# An antibody against a Micromonospora acyl carrier protein

The binder, an antibody Fv, covers a surface of the Micromonospora acyl carrier protein where greasy helical side chains lie beside an acidic loop. Structures and binding changes alike are computed, and no measurement has confirmed them.

Target: MNEIIADLMKVVTDITEGEVQPDPAQTGDDSIRNLGLNSLRMLNFLVTVEDMFGIEWEDDLPESVLGSFEQMARYITEQRDVQYA

Starting antibody: VH: EVQLQESGPSLVKPSQTLSLTCSVTGDGRGSQSVSWIRKFPGNKLEYMGYIFFRDMPVYHPSLKSRISITRDTSKNQYYLQLNSVTTEDTATYYCARKSREYWGQGTSVTVSS VL: DIVLTQSPATLSVTPGDSVSLSCRASQSVYYRLHWYQQKSHESPRLLIKYSEERLSGIPSRFSGSGSGTDFTLSINSVETEDFGMYFCQQRWVLPYTFGGGTKLEIK

A model of the two together, with the target as the first chain:
């Protein structure tokens, strides 16, 4: 779980070429939303995360999951368990 | 088992629109994300783009002015349109699942007058 | 766009030889580098994902290594069914890109 959050934060730093560096202590609600990623950066982030973890986002994904490192990490964990079941 | 199959014309005239369909079977709850890749003569591969969740298309920048990737989730079909083709668009076209890397067999398309 | 440069363009070997195929990225792609094999008249087949993870059913003579910008696909004791094209692909940032390929051919 903490490893997934660390990977997610590294993706943000890398796709923004260091311009956005998430605070490791800020992982809860709105932690991703508060980063202020523009639409292109958010798209790149979500696509990269999908490929990194071998998951696929569902169309009805709650916005709260997209806005939180902790909720996103939970979703990724649950999706990988389902896909491997 | 997930299976993908491309279909469409094998010959298209310059300036026309190339339209291809990818039919996906064996994926009842799976991905809604399918990629289009093409292989040119000379073995060069190009990732053309894909349809992302919530119908968000993602295109290679060099193609974005003339490409359209769409889907019909009720039929589990994915569509590629490439407008204003030239002989440089002659290639084998593949569809593939993004996350599991299942590839279709490919369909050869020649652009010639 | 991230450019992937594969070298050599062609490797001519005798079955039983061991070989290494190189893929160099124009910027870091971390471990998000994948290797494909494509034999004549077939679709590409994913061999190695995430630089080092061999897919199920891929012979153990194939292995991958590297991270960042420098990656290697190694084939220990090449067999006759291994001849064909090998491509690297990065899936770190859009647009995803492929290398130009290495042709493995019989000497």

Numbering is sequential along each chain. Each mutant is made from and compared with the reference, the best design so far. Binder residues are labelled heavy-chain or light-chain, and the residues they touch are the target's.

## The heavy-chain loops and light-chain rim

What do heavy-chain F53Y and R97N do with light-chain Y30N? Heavy-chain Phe53 rests on Leu46 and Trp57, heavy-chain Arg97 has no steady contact, and light-chain Tyr30 lies against Lys10 and Asp14, hydrogen-bonding to the latter.

Result: Computed binding goes down sharply, with no reliable placement on the target. Losing the light-chain ring may matter, but the three effects cannot be separated.

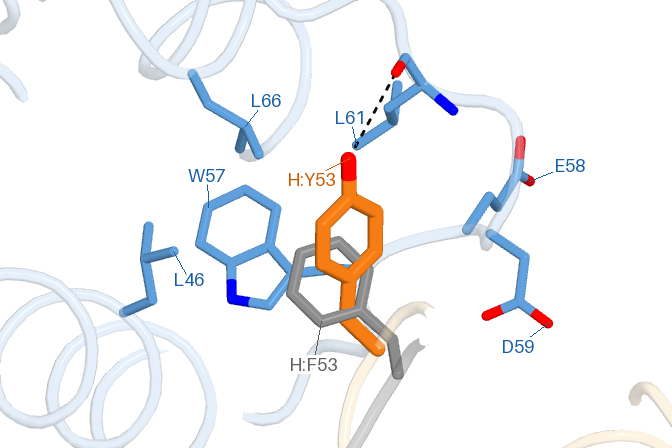
Heavy-chain F53Y near Leu46 and Trp57, with the old side chain gray, the new one orange and target residues blue. These views use one predicted model apiece and draw its polar contacts as dashes; the description keeps to bonds found in a majority of the models.

What if heavy-chain F53Y comes with light-chain W92L instead? Light-chain Trp92 covers Val11, Asp14, Thr48 and Met52, and its backbone bonds to Thr48.

Result: Computed binding goes up, and this becomes the reference. The antibody shifts: heavy-chain Tyr53 meets Trp57 and Leu66, light-chain Leu92 touches Asp14, and heavy-chain Ser33 gains a backbone bond to Glu56. The smaller leucine may permit a better seating, though either mutation could be responsible.

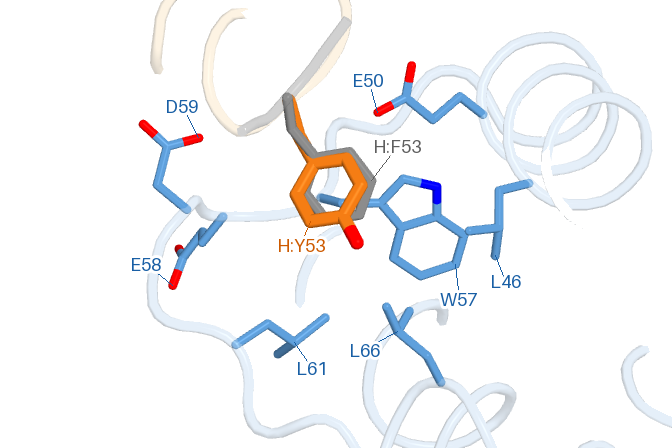
Heavy-chain F53Y with Leu46, Trp57 and Leu66.

Do heavy-chain S99G and E101D matter, when neither original CDR-H3 residue steadily touches the target?

Result: They do, as computed binding goes down. Heavy-chain Gly99 only grazes Asp51 and Gly54, while neighboring Lys98 loses Glu50 and the Ile55 backbone. Glycine's flexibility or the shorter acid may unsettle the loop.

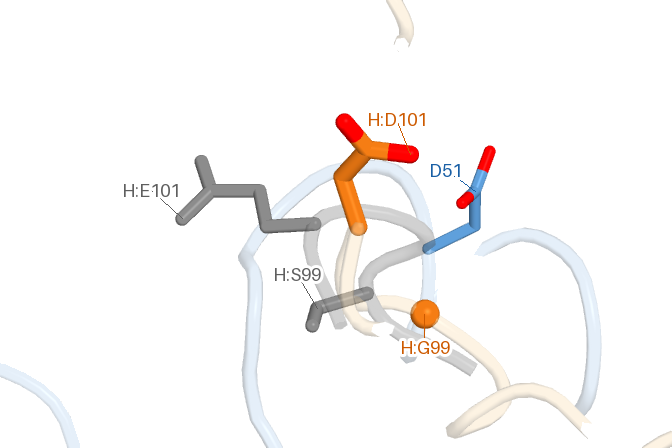
Heavy-chain S99G and E101D with Asp51, the old binder laid onto the new pose.

How does heavy-chain S33W fare, replacing the serine whose backbone bonds to Glu56?

Result: Computed binding goes down steeply, and no dependable pose emerges. Tryptophan is probably too bulky for a position this close to the target.

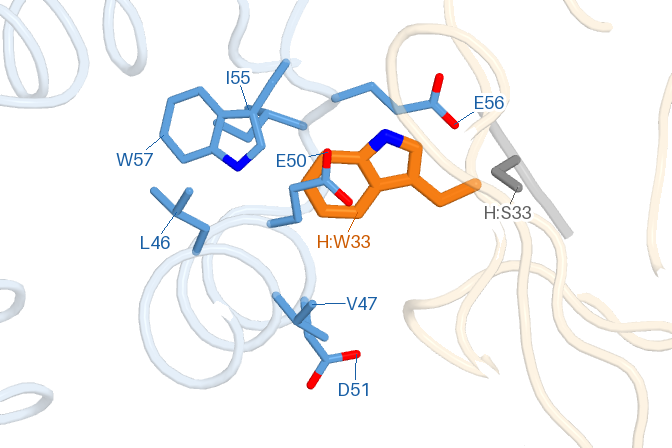
Heavy-chain S33W near Glu50 and Glu56, laid onto the earlier pose.

What follows from heavy-chain D27L with light-chain Q27D and L94W? Heavy-chain Asp27 lacks a steady contact, light-chain Gln27 hydrogen-bonds to Glu17, and light-chain Leu94 touches Val47 and bonds through its backbone to Asn44.

Result: The complex becomes uncertain and computed binding goes far down. The new aspartate could repel Glu17, or the tryptophan could crowd the helix.

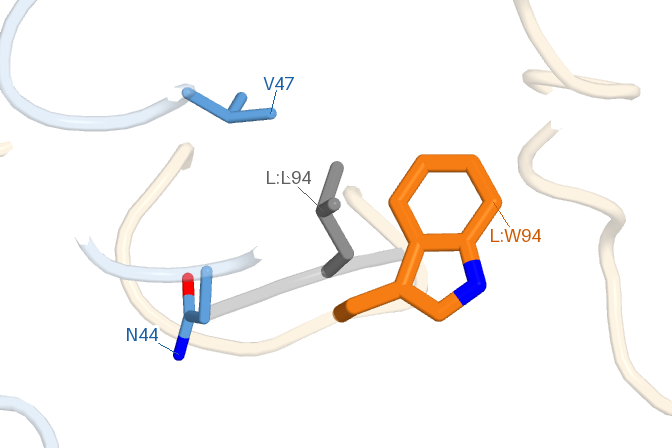
Light-chain L94W beside Asn44 and Val47.

What about light-chain Y30V and L94D, replacing the tyrosine on Asp14 and that same leucine?

Result: Again computed binding goes down heavily, without a trustworthy pose. Valine has less reach than tyrosine, and a charge beside greasy Val47 is probably costly.

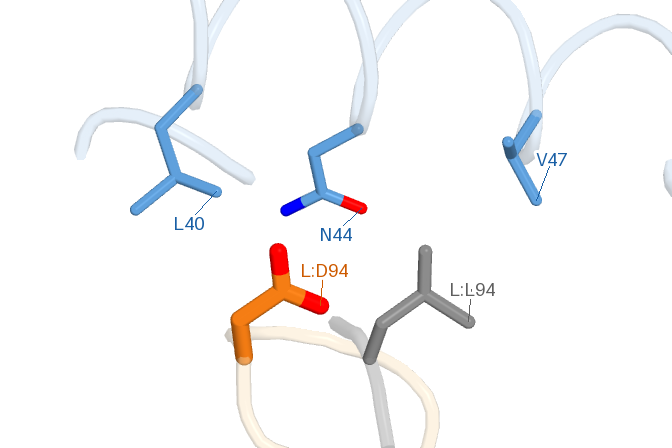
Light-chain L94D with Leu40, Asn44 and Val47.

## CDR-H2 and its surroundings

What does heavy-chain P57V change, given that the proline has no steady target contact?

Result: Computed binding goes up by a wide margin, making this the reference. The valine merely brushes Leu43, but heavy-chain Ser31 and Ser33 now hydrogen-bond to Glu56, and heavy-chain Tyr53 to the Leu61 backbone. Removing proline's rigid ring plausibly lets the loop settle differently.

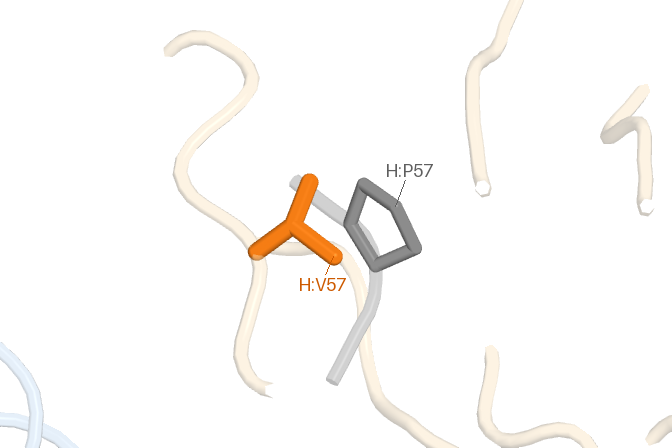
Heavy-chain P57V, with no target residue close enough to draw.

How do heavy-chain Y53L and R54M fare together? Besides its Leu61 bond, the tyrosine lies against Trp57, Glu58, Asp59, Leu61 and Leu66. The arginine bonds to Asp59 and the backbones of Asp59 and Leu61, and pairs with Glu63.

Result: Computed binding goes down a long way. The leucine keeps only Trp57, and the methionine scarcely reaches Asp59 and Leu61. Neither side chain can donate the hydrogen bonds this loop seems to need.

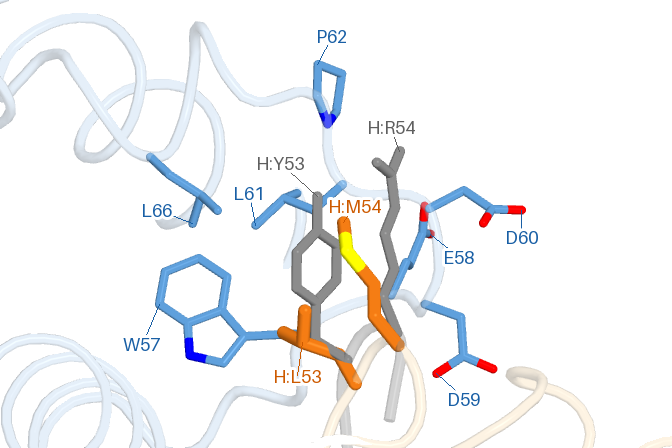
Heavy-chain Y53L and R54M with Trp57, Asp59 and Leu61.

And heavy-chain Y53R, R54I and V57M, which replace that same pair and the valine brushing Leu43?

Result: No convincing complex forms, and computed binding goes down sharply. Moving the positive charge one position along apparently cannot replace the original ring and arginine, though the methionine may contribute.

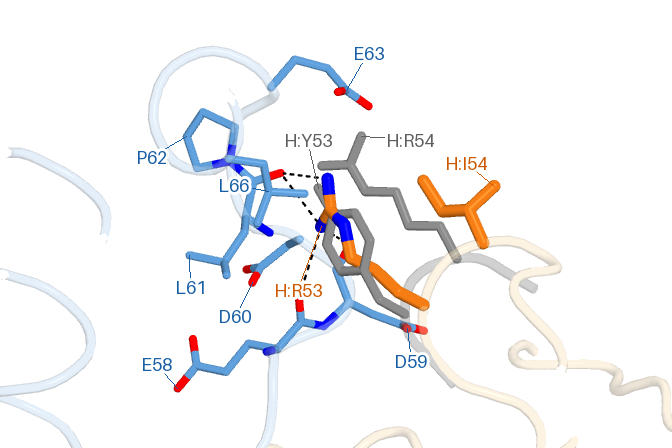
Heavy-chain Y53R and R54I near Asp59, Leu61 and Glu63.

What comes of heavy-chain S31Y and V58T with light-chain L94D? The serine bonds to Glu56, the valine touches Leu43, and the leucine sits on Asn44 and Val47.

Result: Computed binding goes down markedly. The tyrosine rests on Glu58 and Asp59 and the threonine retains Leu43, but the aspartate finds no steady partner. Losing the Glu56 bond or the leucine's packing could explain it.

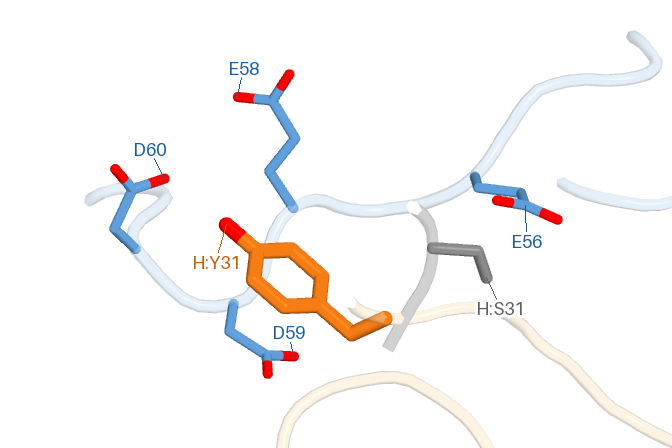
Heavy-chain S31Y with Glu56, Glu58 and Asp59.

What happens with heavy-chain R29K and light-chain L92F and L94K? Of the three original residues, only light-chain Leu94 now holds steady contacts, with Asn44 and Val47.

Result: Computed binding goes far down, leaving the pose unresolved. Lysine may suit Val47 as poorly as aspartate appears to, although the larger phenylalanine could also interfere.

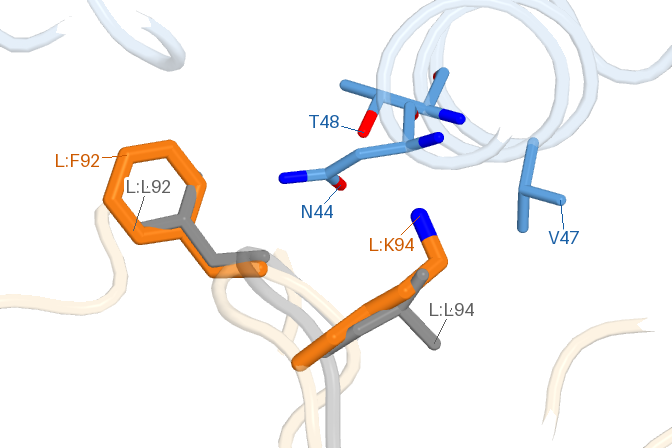
Light-chain L94K and L92F near Asn44, Val47 and Thr48, laid onto the earlier pose.

What does heavy-chain R54M do alone, replacing the arginine that engages Asp59, Leu61 and Glu63?

Result: By itself it sends computed binding down steeply, with no reliable pose. Methionine offers length without charge or hydrogen-bond donors, so those are probably what the acidic loop favors.

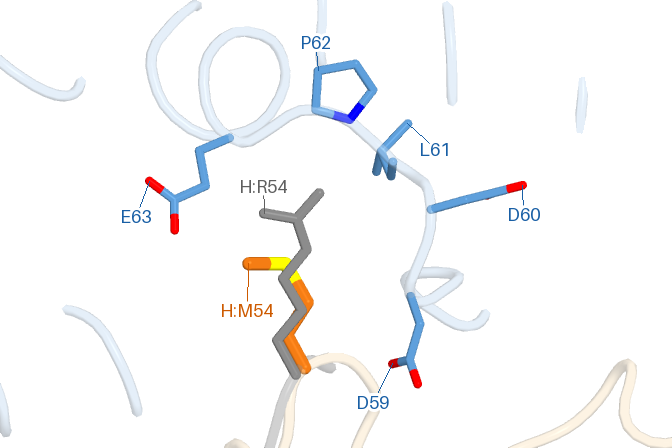
Heavy-chain R54M near Asp59, Leu61 and Glu63, laid onto the earlier pose.

## The central helix and flanking CDR-H1 and CDR-L1 loops

How do heavy-chain S33N, F52H and K98P combine? The serine bonds to Glu56, and the phenylalanine nestles against Leu43, Leu46, Val47 and Trp57. The lysine touches Glu50 and Glu56 and forms a salt bridge with Asp51.

Result: Computed binding goes down substantially. Asparagine and histidine both bond to Glu50, but histidine keeps only Trp57 of the greasy patch, and proline hardly meets Asp51. The new bonds seem not to repay the lost packing and charge pair.

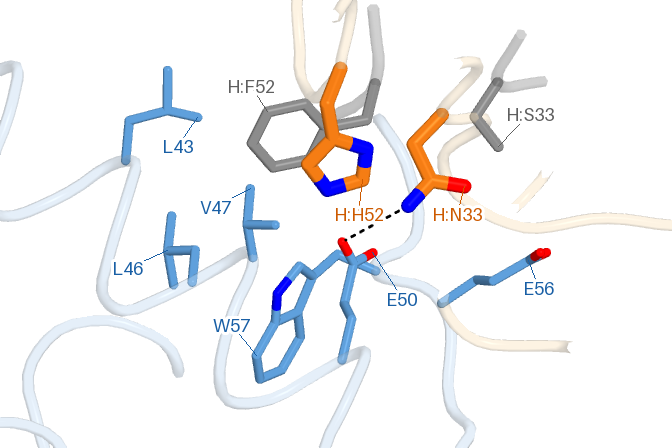
Heavy-chain F52H and S33N with Leu43, Val47, Glu50 and Trp57.

What about heavy-chain R29Y and Y53L with light-chain L94V? The arginine has no steady partner, the tyrosine spans the loop from Trp57 to Leu66, and the leucine covers Asn44 and Val47.

Result: Computed binding goes down greatly, and the placement is uncertain. Two contacting side chains shrink at once, probably leaving gaps.

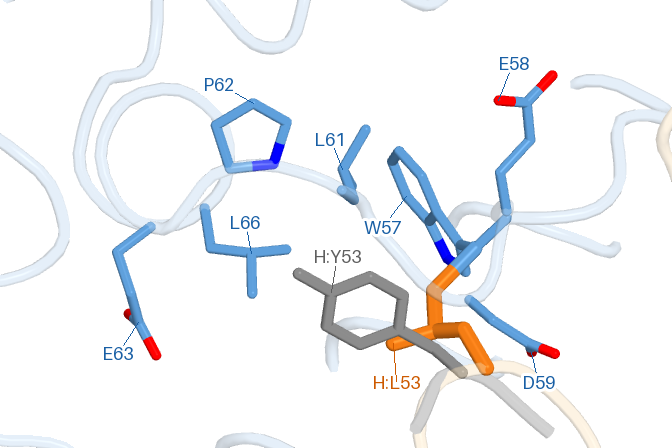
Heavy-chain Y53L with Trp57, Leu61 and Leu66.

What do heavy-chain Q32N and S99N do with light-chain R32Y? The glutamine skims Glu56 and Asp59, the serine has no steady contact, and the arginine pairs with Asp51 and touches Met52.

Result: Computed binding goes up strongly, and the reference takes all three mutations. Heavy-chain Asn32 hydrogen-bonds to Glu56, Asp59 and the Trp57 backbone, while heavy-chain Asn99 stays uninvolved. Light-chain Tyr32 bonds to Asp14 and covers Thr48 and Met52, and heavy-chain Arg97 pairs with Glu56. A compact amide and a hydroxyl-tipped ring seem to fit these sites, but no mutation is tested alone.

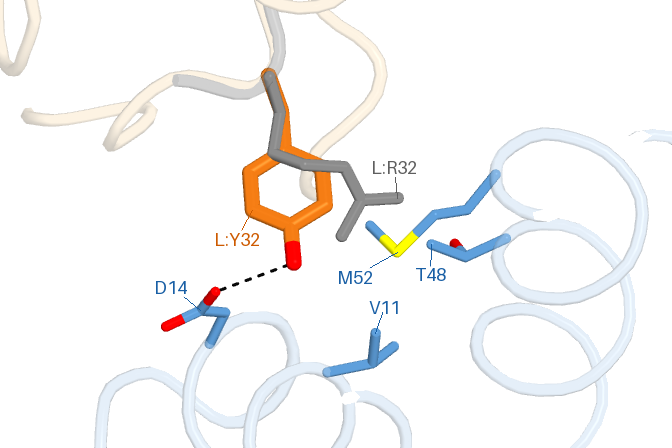
Light-chain R32Y with Asp14, Thr48 and Met52, the old binder laid onto the new pose.

What does heavy-chain G30Y bring, where glycine only grazes Glu56?

Result: Computed binding stays about level, and the reference is unchanged. The tyrosine lies against Glu58 and Asp59 and bonds to the latter, but heavy-chain Arg97 loses its Glu56 salt bridge, perhaps cancelling the gain.

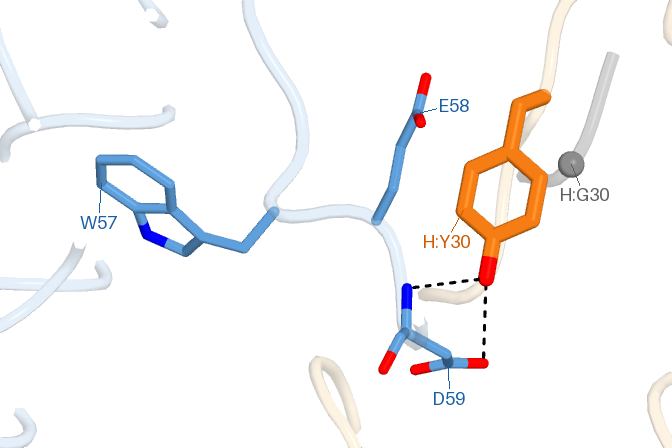
Heavy-chain G30Y with Trp57, Glu58 and Asp59.

## The whole interface

The best design carries heavy-chain Q32N, F53Y, P57V and S99N with light-chain R32Y and W92L. Its computed binding is far above the starting antibody's, and its interface is confidently modelled.

Final antibody: VH: EVQLQESGPSLVKPSQTLSLTCSVTGDGRGSNSVSWIRKFPGNKLEYMGYIFYRDMVVYHPSLKSRISITRDTSKNQYYLQLNSVTTEDTATYYCARKNREYWGQGTSVTVSS VL: DIVLTQSPATLSVTPGDSVSLSCRASQSVYYYLHWYQQKSHESPRLLIKYSEERLSGIPSRFSGSGSGTDFTLSINSVETEDFGMYFCQQRLVLPYTFGGGTKLEIK

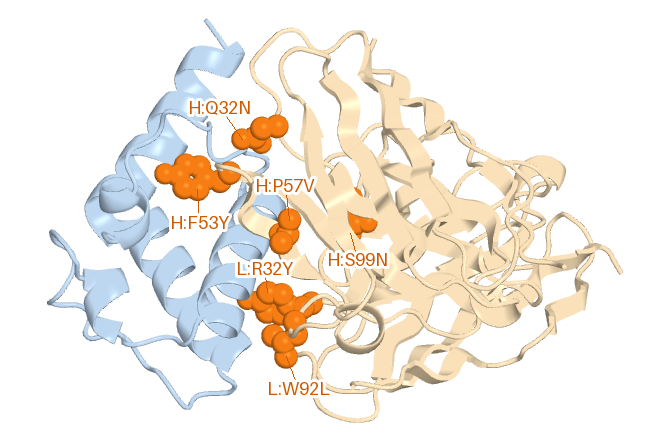
The final complex, target pale blue and binder pale orange, with side chains that differ from the start as orange spheres.

The predictions favor hydrogen-bond donors and positive charge along the acidic loop: heavy-chain Asn32, Ser33, Arg54, Arg71 and Arg97, with heavy-chain Tyr53 adding broad packing. The greasy stretch from Leu40 to Val47 appears to suit nonpolar partners, notably heavy-chain Phe52 and light-chain Leu94. Light-chain Tyr30 and Tyr32 cover Asp14, and light-chain Arg91 balances Asp51.

Single mutations give the clearest guidance: keep arginine over methionine at heavy-chain 54, avoid tryptophan's bulk at heavy-chain 33, and prefer valine to proline at heavy-chain 57. Less certainly, since other mutations always accompany them, the predictions disfavor losing the ring at heavy-chain 53 or light-chain 30, and replacing light-chain Leu94, especially with a charge.